Client: The target is a glycosyltransferase from Bacteroidales: MKKVLQVTAGMNRAGAETMIMNIYRHIDRSKIQFDFIVYSDEKQDYEDEITQLGGSVIHVPINRGAAMVKSIAAIRKILKTNGPYCAIHAATLFNCAYAMLASLFIPNLVRIAHSHNTRNTLNNNLLWKIYESLSRLIITLIGQKLIACGEEAGKYLFGNKFAQKGLVLNNAIDINMFYNTNEDAVAHLRAELGITDTTLVIGNVARLEEVKNHAKMIEIARQMKSRQIEFKMLFIGRGDLESKIREDIKRYKLENEVCLLGIRSDVPNLLHTMDVLLMPSHFEGNPVSLIEAQAAGVPCVISSIITDKIDMGLNLVSKVALSSTAEEWVDTILKTSKSIKPTKKQVVISLRNHGYDINETTKLLTDIYLGNR

The starting minibinder is: MRLSLFDKLDIIFFLQIYQEDPSYRAIDRFVRRQGFRSFRDFYDTARRNGFFSDELDELRDFYRRR

The predicted pose of the binder on its target:
């Protein structure tokens, strides 16, 4: 059994951290085990699960003064005292440079830097720009594997070196988790939510934030009600706009149609209650919820600003311009709700070919960690 | 309070961390460990020392949404 040292900002329920947890759940832990460095003295959301899977969370709370030097020293001590490690896998943006420096001259150790963030193009601070430039140089000189969740994230952290020797690693999913239906659980959810065979079910899985455009979803719900369509609209998530959304629901008398469900652990079951997933966002990077919905066979109606890269070629995705009327959005929802559900074979082949099968991702990472790729 | 070059580098280091994993409590702890009375005191001090960045402003906006 070989060990990999993961270096992360934290291990909570953020996107990058959930991605590495999904990898950890599916990797062959008889061959590869993870330890995690986090820069917090707080218990992490994933800490109990990591311990249950046989890994360790190593807390490195760096105090004021010489954070760079303290980071390098702490990581190097862990590499030497908690090892042997076959790889170090850092995902701390430009601070990956300190993990790379800490790992120098440790034998049989693969050095990996991984970008999960898109660039900040408006940074005018000169010291910040120098920090980024020097860090990028260190990362690209010392790092052996340069991984990113997409081309923009790779270009941001690694510059032109990403095009030469970088690897895009999509945020892959457990296809079976989303495709397979727990019929009893779904029936129970439908009963709880007052969903019948004649009810059109629209859902959104997102934080309740301005960028997700719940205001447009409320406009769409108002239009559906005025047309006397029997529907339920499910908002799955939490966020700053919760009070505003509840006020709008009351103002427009949508209490029977629009349901705020909060954060849910049964999202795959909820997806199987939906006729359409709706995402009229102002901006999205690479929204994994659209991949998950397509794996579940759920048609998606999304804003036209969302990248075509999320379309898995299953004839499930319809795009509508944000400038379009609520009536046009409703017409598209009604049309798209009638899409033919793809077979499991179609889903698996498509998601695998687009790099969204977690089992293929874990095979690739295992080869990288062991020095075979 | 005047910020040395190394204080500014520490701020950049921590902003990289919180850009990846923002937390209200982690921000409060960072501010206290840096020797500031409040996030506002930290923010004002950074600006007085010429440290203007979108990341600092995003952190202020995140912190204020509580």
């Amino acid at each position: 059994m070989k060990k990999v040292l993961q270096v992360t900002a934290g291990m909570n329920r953020a996107g990058a951290e959930t991605m590495i947890m999904n990898i950890y759940r599916h990797i062959d832990r008889s061959k590869i085990q993870f330890d995690f460095i986090v820069y917090s003295d707080e218990k992490q959301d994933y800490e109990d699960e990591i311990t249950q899977l046989g890994g360790s969370v190593i807390h490195v709370p760096i105090n004021r003064g010489a954070a760079m030097v303290k980071s390098i020293a702490a990581i190097r001590k862990i590499l030497k005292t908690n090892g042997p490690y076959c790889a170090i896998h850092a995902a701390t943006l430009f601070n990956c440079a300190y993990a790379m420096l800490a790992s120098l001259f440790i034998p049989n150790l693969v050095r990996i830097a991984h970008s999960h963030n898109t660039r900040n193009t408006l940074n005018n601070n000169l010291l910040w720009k120098i920090y980024e430039s020097l860090s990028r140089l260190i990362i690209t000189l010392i790092g052996q594997k340069l991984i990113a969740c997409g081309e923009e994230a790779g270009k941001y952290l690694f510059g032109n070196k990403f095009a030469q020797k970088g690897l895009v690693l999509n945020n892959a999913i457990d296809i079976n988790m989303f495709y397979n239906t727990n019929e009893d659980a779904v029936a129970h959810l439908r009963a709880e939510l007052g969903i019948t065979d004649t009810t059109l079910v629209i859902g959104n899985v997102a934080r309740l934030e301005e960028v997700k455009n719940h205001a447009k979803m409320i406009e769409i719900a108002r239009q559906m009600k005025s047309r006397q369509i029997e529907f339920k609209m499910l908002f799955i998530g939490r966020g700053d706009l919760e009070s505003k959304i509840r006020e709008d629901i009351k103002r427009y008398k949508l209490e029977n149609e629009v349901c705020l469900l909060g954060i849910r652990s049964d999202v795959p079951n909820l997806l199987h209650t939906m006729d359409v997933l709706l995402m009229p966002s102002h901006f999205e990077g690479n929204p994994v919820s659209l991949i998950e919905a397509q794996a579940a066979g759920v048609p998606c109606v999304i804003s036209s600003i969302i990248t075509d890269k999320i379309d898995m070629g299953l004839n499930l995705v319809s795009k509508v311009a944000l400038s379009s009327t609520a009536e046009e959005w409703v017409d598209t929802i009604l049309k798209t709700s009638k899409s033919i559900k793809p077979t499991k074979k179609q889903v698996v082949i498509s998601l695998r070919n687009h790099g969204y099968d977690i089992n293929e991702t874990t095979k690739l990472l295992t080869d990288i960690y062991l020095g075979n790729r | 309070m005047r910020l040395s070059l190394f204080d500014k580098l520490d701020i950049i280091f921590f902003l990289q961390i919180y850009q990846e994993d923002p937390s209200y409590r982690a921000i409060d702890r960072f501010v206290r460990r840096q020797g500031f009375r409040s996030f506002r005191d930290f923010y004002d001090t950074a600006r007085r020392n010429g440290f203007f960045s979108d990341e600092l402003d995003e952190l202020r906006d995140f912190y204020r949404r509580r």

Consultant: All the structures and binding effects discussed here are computed, not measured.

Client: Suppose the binder acquires threonine in place of Asp10 and serine in place of Ile12. Which way would binding move?

Consultant: Sharply downward, most likely, with no reliable bound structure predicted. Asp10, in the binder's first helix, hydrogen-bonds to the backbone of the target's Gly65, Ala66 and Ala67, while Ile12 rests against target Leu127, Trp128 and Tyr131. Threonine lacks the carboxylate and serine gives up hydrophobic bulk, so either could be responsible.

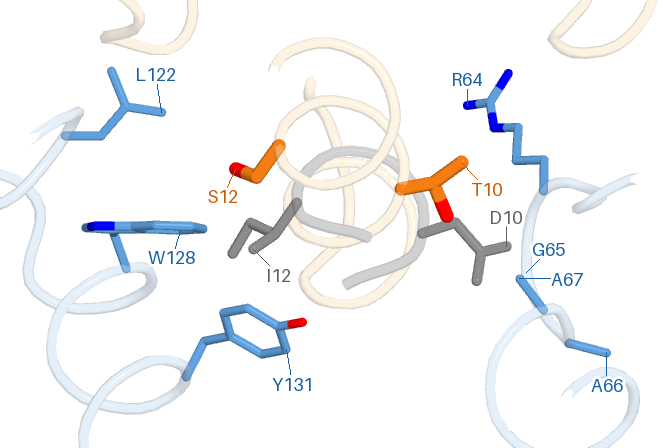
Threonine in place of Asp10 and serine in place of Ile12 near target Gly65 to Ala67, Trp128 and Tyr131, with old side chains gray, new ones orange and target residues blue. Throughout, dashed lines are the polar contacts of just the one model drawn; only those that persist from model to model count as bonds in the text.

Client: Do leucine in place of Gln16 and histidine in place of Arg25 strengthen binding?

Consultant: No, predicted binding is much weaker, and the placement is uncertain. Gln16, in the first helix, hydrogen-bonds to the target's Phe94 backbone, which leucine's side chain cannot do. Arg25, in the second helix, touches target Glu42, and histidine is shorter and mostly uncharged. The effects cannot be separated.

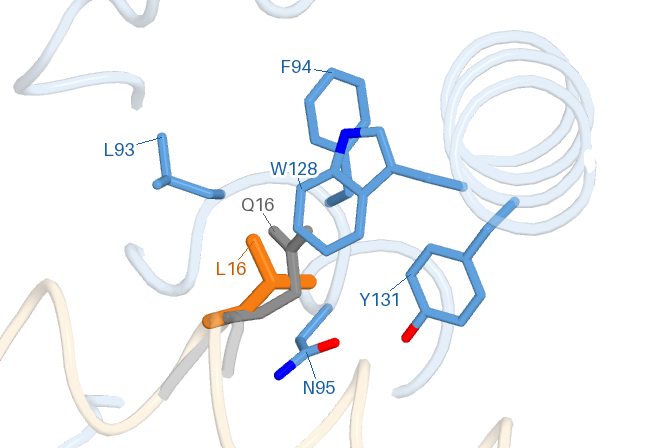
Leucine in place of Gln16, with target Leu93, Phe94 and Asn95.

Client: Which direction does binding move with phenylalanine in place of Ile12?

Consultant: Far downward in the prediction, leaving no dependable model of the complex. Isoleucine nestles against the target's Leu127, Trp128 and Tyr131. Phenylalanine is hydrophobic too, so I infer that shape matters and its ring fits poorly.

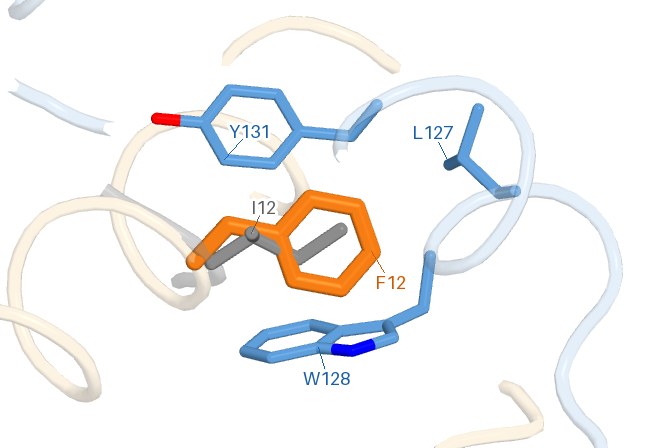
Phenylalanine in place of Ile12, with target Leu127, Trp128 and Tyr131.

Client: If the binder takes proline in place of Asp10, where would binding go?

Consultant: Steeply downward, most likely; the binder finds no convincing position. Proline cannot reproduce aspartate's hydrogen bonds to the target's Gly65 to Ala67 loop, and it may also distort the binder's helix.

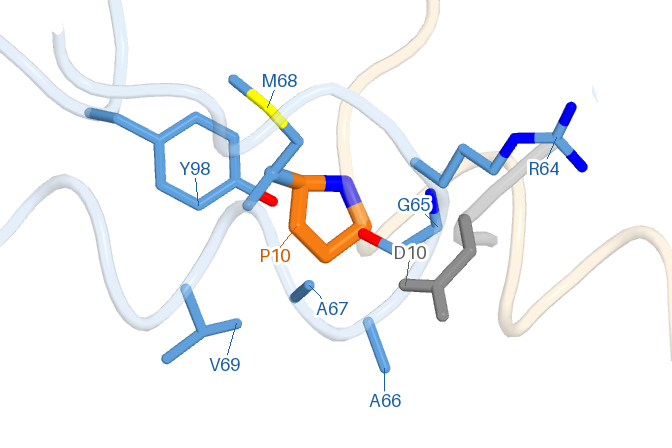
Proline in place of Asp10, with target Arg64 to Val69.

Client: Do threonine in place of Asp10 and leucine in place of Ser23 strengthen binding?

Consultant: No, it is predicted to weaken greatly, again without a trustworthy structure. Ser23, in a binder loop, only grazes target Glu42. That makes the loss of Asp10's hydrogen bonds the likelier cause, although leucine may contribute.

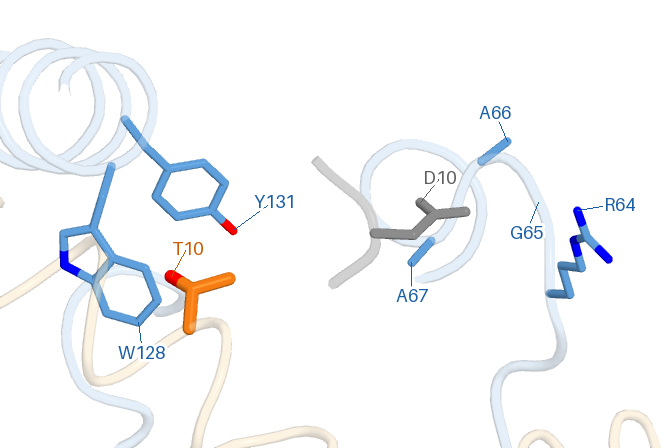
Threonine in place of Asp10, laid onto the earlier design's pose, with target Arg64 to Ala67.

Client: Which way does binding move with lysine in place of Leu5 and glutamate in place of Gln19?

Consultant: Far downward, by prediction, with no clear binding arrangement. Both sit in the first helix, where Leu5 leans on target Leu127 and Gln19 brushes target Leu93, Asn117 and Trp128. Either new charge could be unwelcome beside those hydrophobic side chains. The starting sequence remains the best design so far.

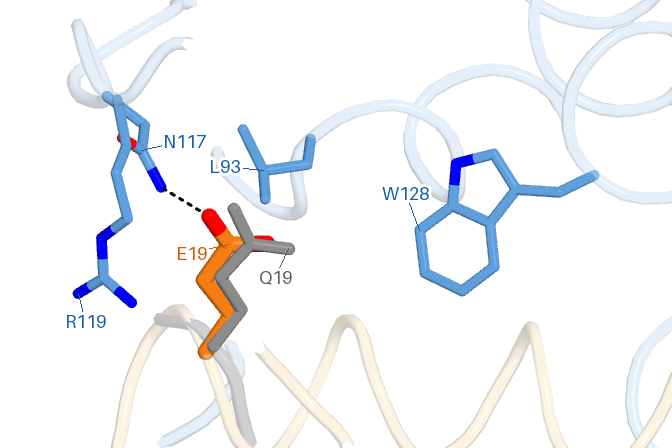
Glutamate in place of Gln19, with target Leu93, Asn117, Arg119 and Trp128.

Client: Imagine it acquires methionine in place of Gln34. How would binding respond?

Consultant: It would most likely rise, and this mutation is kept. In the second helix, both residues lie against target Arg64 and hydrogen-bond to it through their own backbone. The unchanged contacts do not explain the gain, though methionine may suit the nonpolar stretch of arginine's side chain.

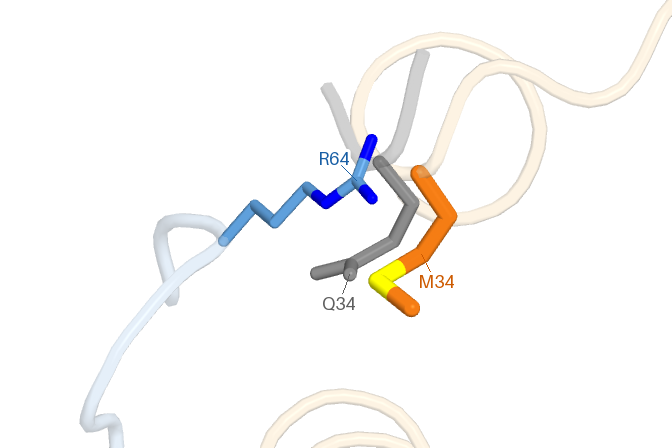
Methionine in place of Gln34, with target Arg64.

Client: Do asparagine in place of Gln16 and leucine in place of Phe51 strengthen binding?

Consultant: Yes, predicted binding strengthens, and both are carried forward. Asparagine preserves the hydrogen bond to the target's Phe94 backbone, and now nestles against target Leu93 and Asn95 where glutamine lay against Phe94 and Asn95. In a binder loop, Phe51 rested on target Asn125, whereas leucine only skims it and Leu127. Binder Phe30 also gains contact with target Ile62. The smaller side chains may let the binder settle better, but neither earns the credit alone.

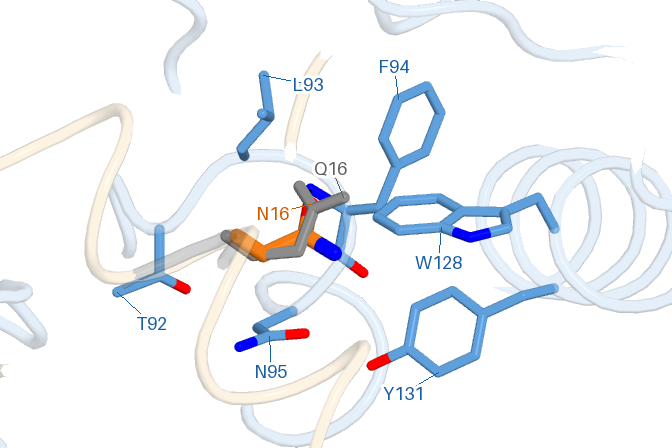
Asparagine in place of Gln16, with target Thr92 to Asn95.

Client: Which direction does binding take with isoleucine in place of Leu15 and arginine in place of Ser53?

Consultant: Neither; the prediction stays about flat, and the pair is not kept. Isoleucine maintains the first helix's contact with target Trp128. Arginine, in the fourth helix, loses serine's contact with that ring, while binder Phe52 moves against target Asn125 and Trp128, perhaps compensating.

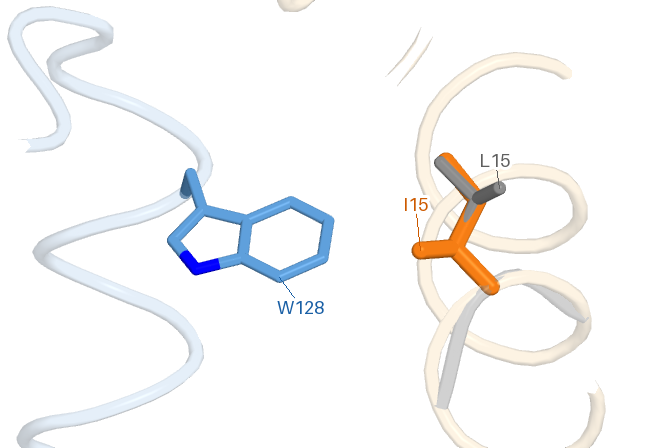
Isoleucine in place of Leu15, with target Trp128.

Client: If the best design so far acquires arginine in place of Asp10 and glutamine in place of Met34, where would binding go?

Consultant: Sharply downward, most likely, with no credible complex. Glutamine undoes the earlier gain beside target Arg64, but the starting design has a defined fit with it. I therefore suspect arginine, which replaces a hydrogen-bond acceptor at the target's Gly65 to Ala67 backbone with a long, positive donor.

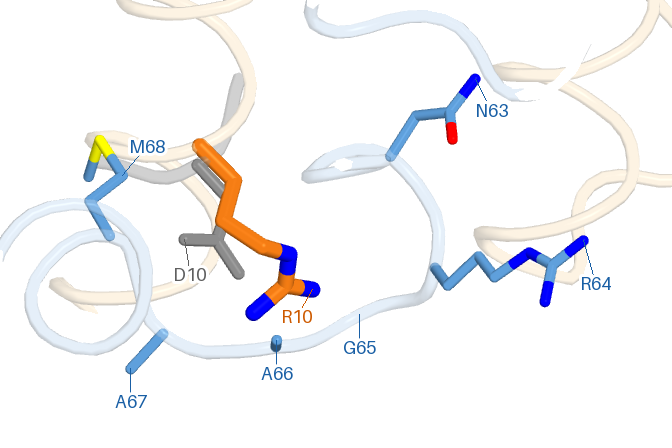
Arginine in place of Asp10, with target Asn63 to Met68.

Client: Do valine in place of Phe14 and histidine in place of Asp21 strengthen binding?

Consultant: No, modelled binding is much weaker. Valine, in the first helix, loses phenylalanine's contact with target Ile62, and binder Ile17 loses Ile62 and Thr92. Asp21, in a loop, touches target Ala9 and Gly10 and hydrogen-bonds to Asn12, but sits near the like-charged Glu17. Histidine instead hydrogen-bonds to Glu17 and the Ala91 backbone. The lost hydrophobic contacts may outweigh those new bonds, though neither mutation is isolated.

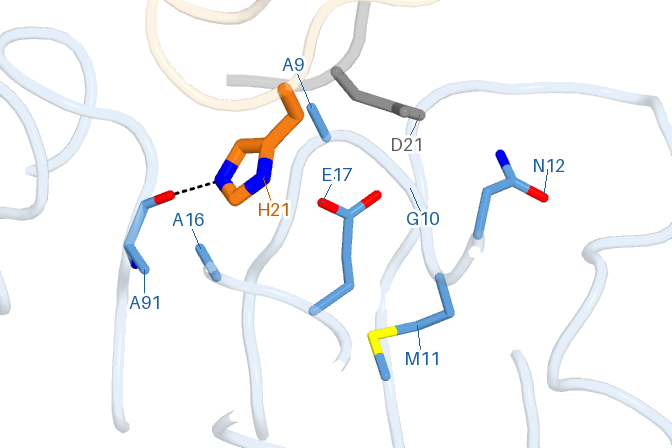
Histidine in place of Asp21, with target Ala9, Gly10, Asn12, Glu17 and Ala91.

Client: Which way does binding move with arginine in place of Met1?

Consultant: Downward, in the prediction. Methionine, at the binder's tip, scarcely reaches target Arg64, while arginine brings a like charge close to it. Binder Glu55 gains a salt bridge with target Arg119, but Asn16 loses its bond to the target's Phe94 backbone. Repulsion may be shifting the binder.

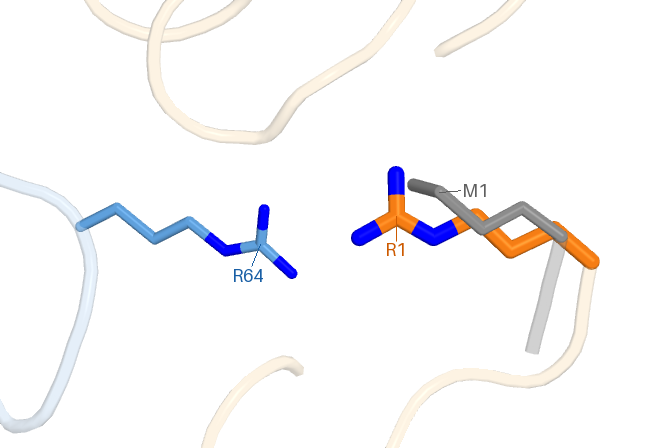
Arginine in place of Met1, with target Arg64.

Client: Suppose the best design so far acquires proline in place of Phe52. What would binding do?

Consultant: Most likely rise, and proline is kept. Phenylalanine only brushes the target's Asn123, Asn125 and Trp128, whereas proline sits against Asn125 and Trp128 and may stiffen this binder loop. Binder Glu55 also no longer lies near the like-charged target Glu132, although Leu5 loses its contact with target Leu127.

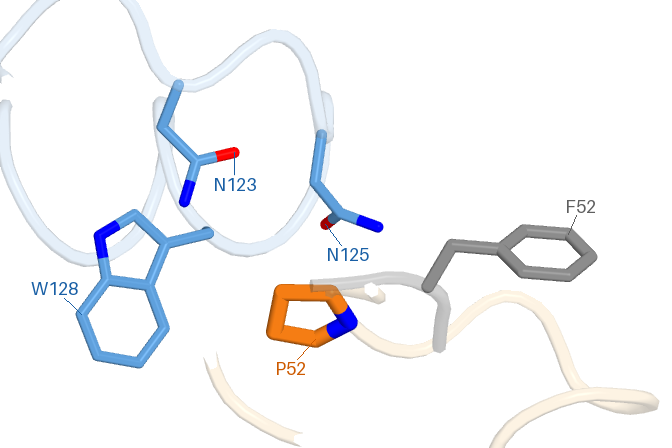
Proline in place of Phe52, with target Asn123, Asn125 and Trp128.

Client: Does serine in place of Asp21 strengthen binding?

Consultant: No, predicted binding stays about the same, so aspartate remains. Serine still touches target Ala9 and replaces the charge conflict with Glu17 by a hydrogen bond, but gives up Gly10 and the bond to Asn12. The gains and losses plausibly cancel.

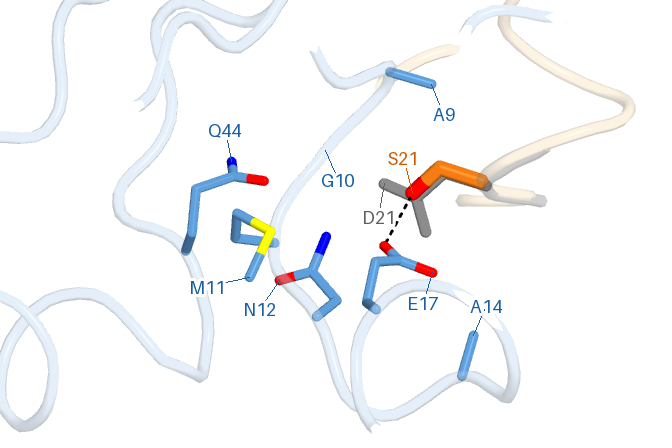
Serine in place of Asp21, with target Ala9, Gly10, Asn12 and Glu17.

Client: Which design is best overall?

Consultant: The one carrying Asn16, Met34, Leu51 and Pro52, which is predicted to bind far better than the start, with a confidently modelled interface: MRLSLFDKLDIIFFLNIYQEDPSYRAIDRFVRRMGFRSFRDFYDTARRNGLPSDELDELRDFYRRR

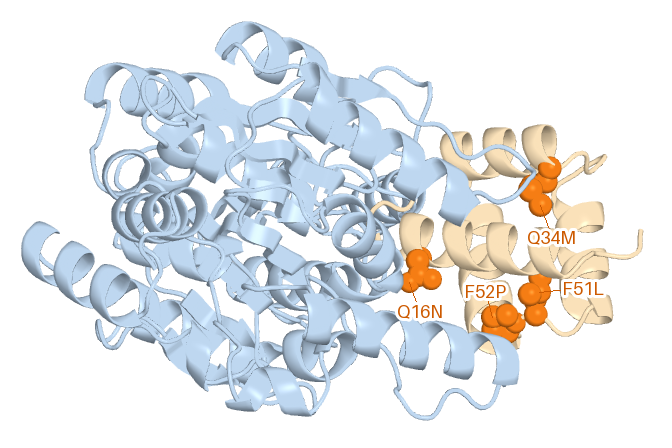
The whole final complex, with the target pale blue, the binder pale orange and side chains that differ from the start as orange spheres.

Client: What does this target want from a binder?

Consultant: The predictions favor a first helix with aspartate at position 10 for the target's Gly65 to Ala67 backbone, isoleucine at 12 against Leu127, Trp128 and Tyr131, and an amide at 16 for the Phe94 backbone. Binder Phe13, Phe14 and Ile17 supply hydrophobic contact around target Ile62, though none is varied alone.

In the second helix, the binder's Arg25, Arg29 and Arg33 pair with the acidic patch of target Asp41 and Glu42, and methionine at 34 is preferred beside Arg64. Proline at 52 suits target Asn125 and Trp128, while position 21 accepts aspartate or serine.

The predictions argue against replacing Asp10, putting phenylalanine at 12 or bringing positive charge near target Arg64. Less certainly, since these mutations come in pairs, they discourage shrinking Phe14, removing the amide at 16 or adding charges at 5 and 19.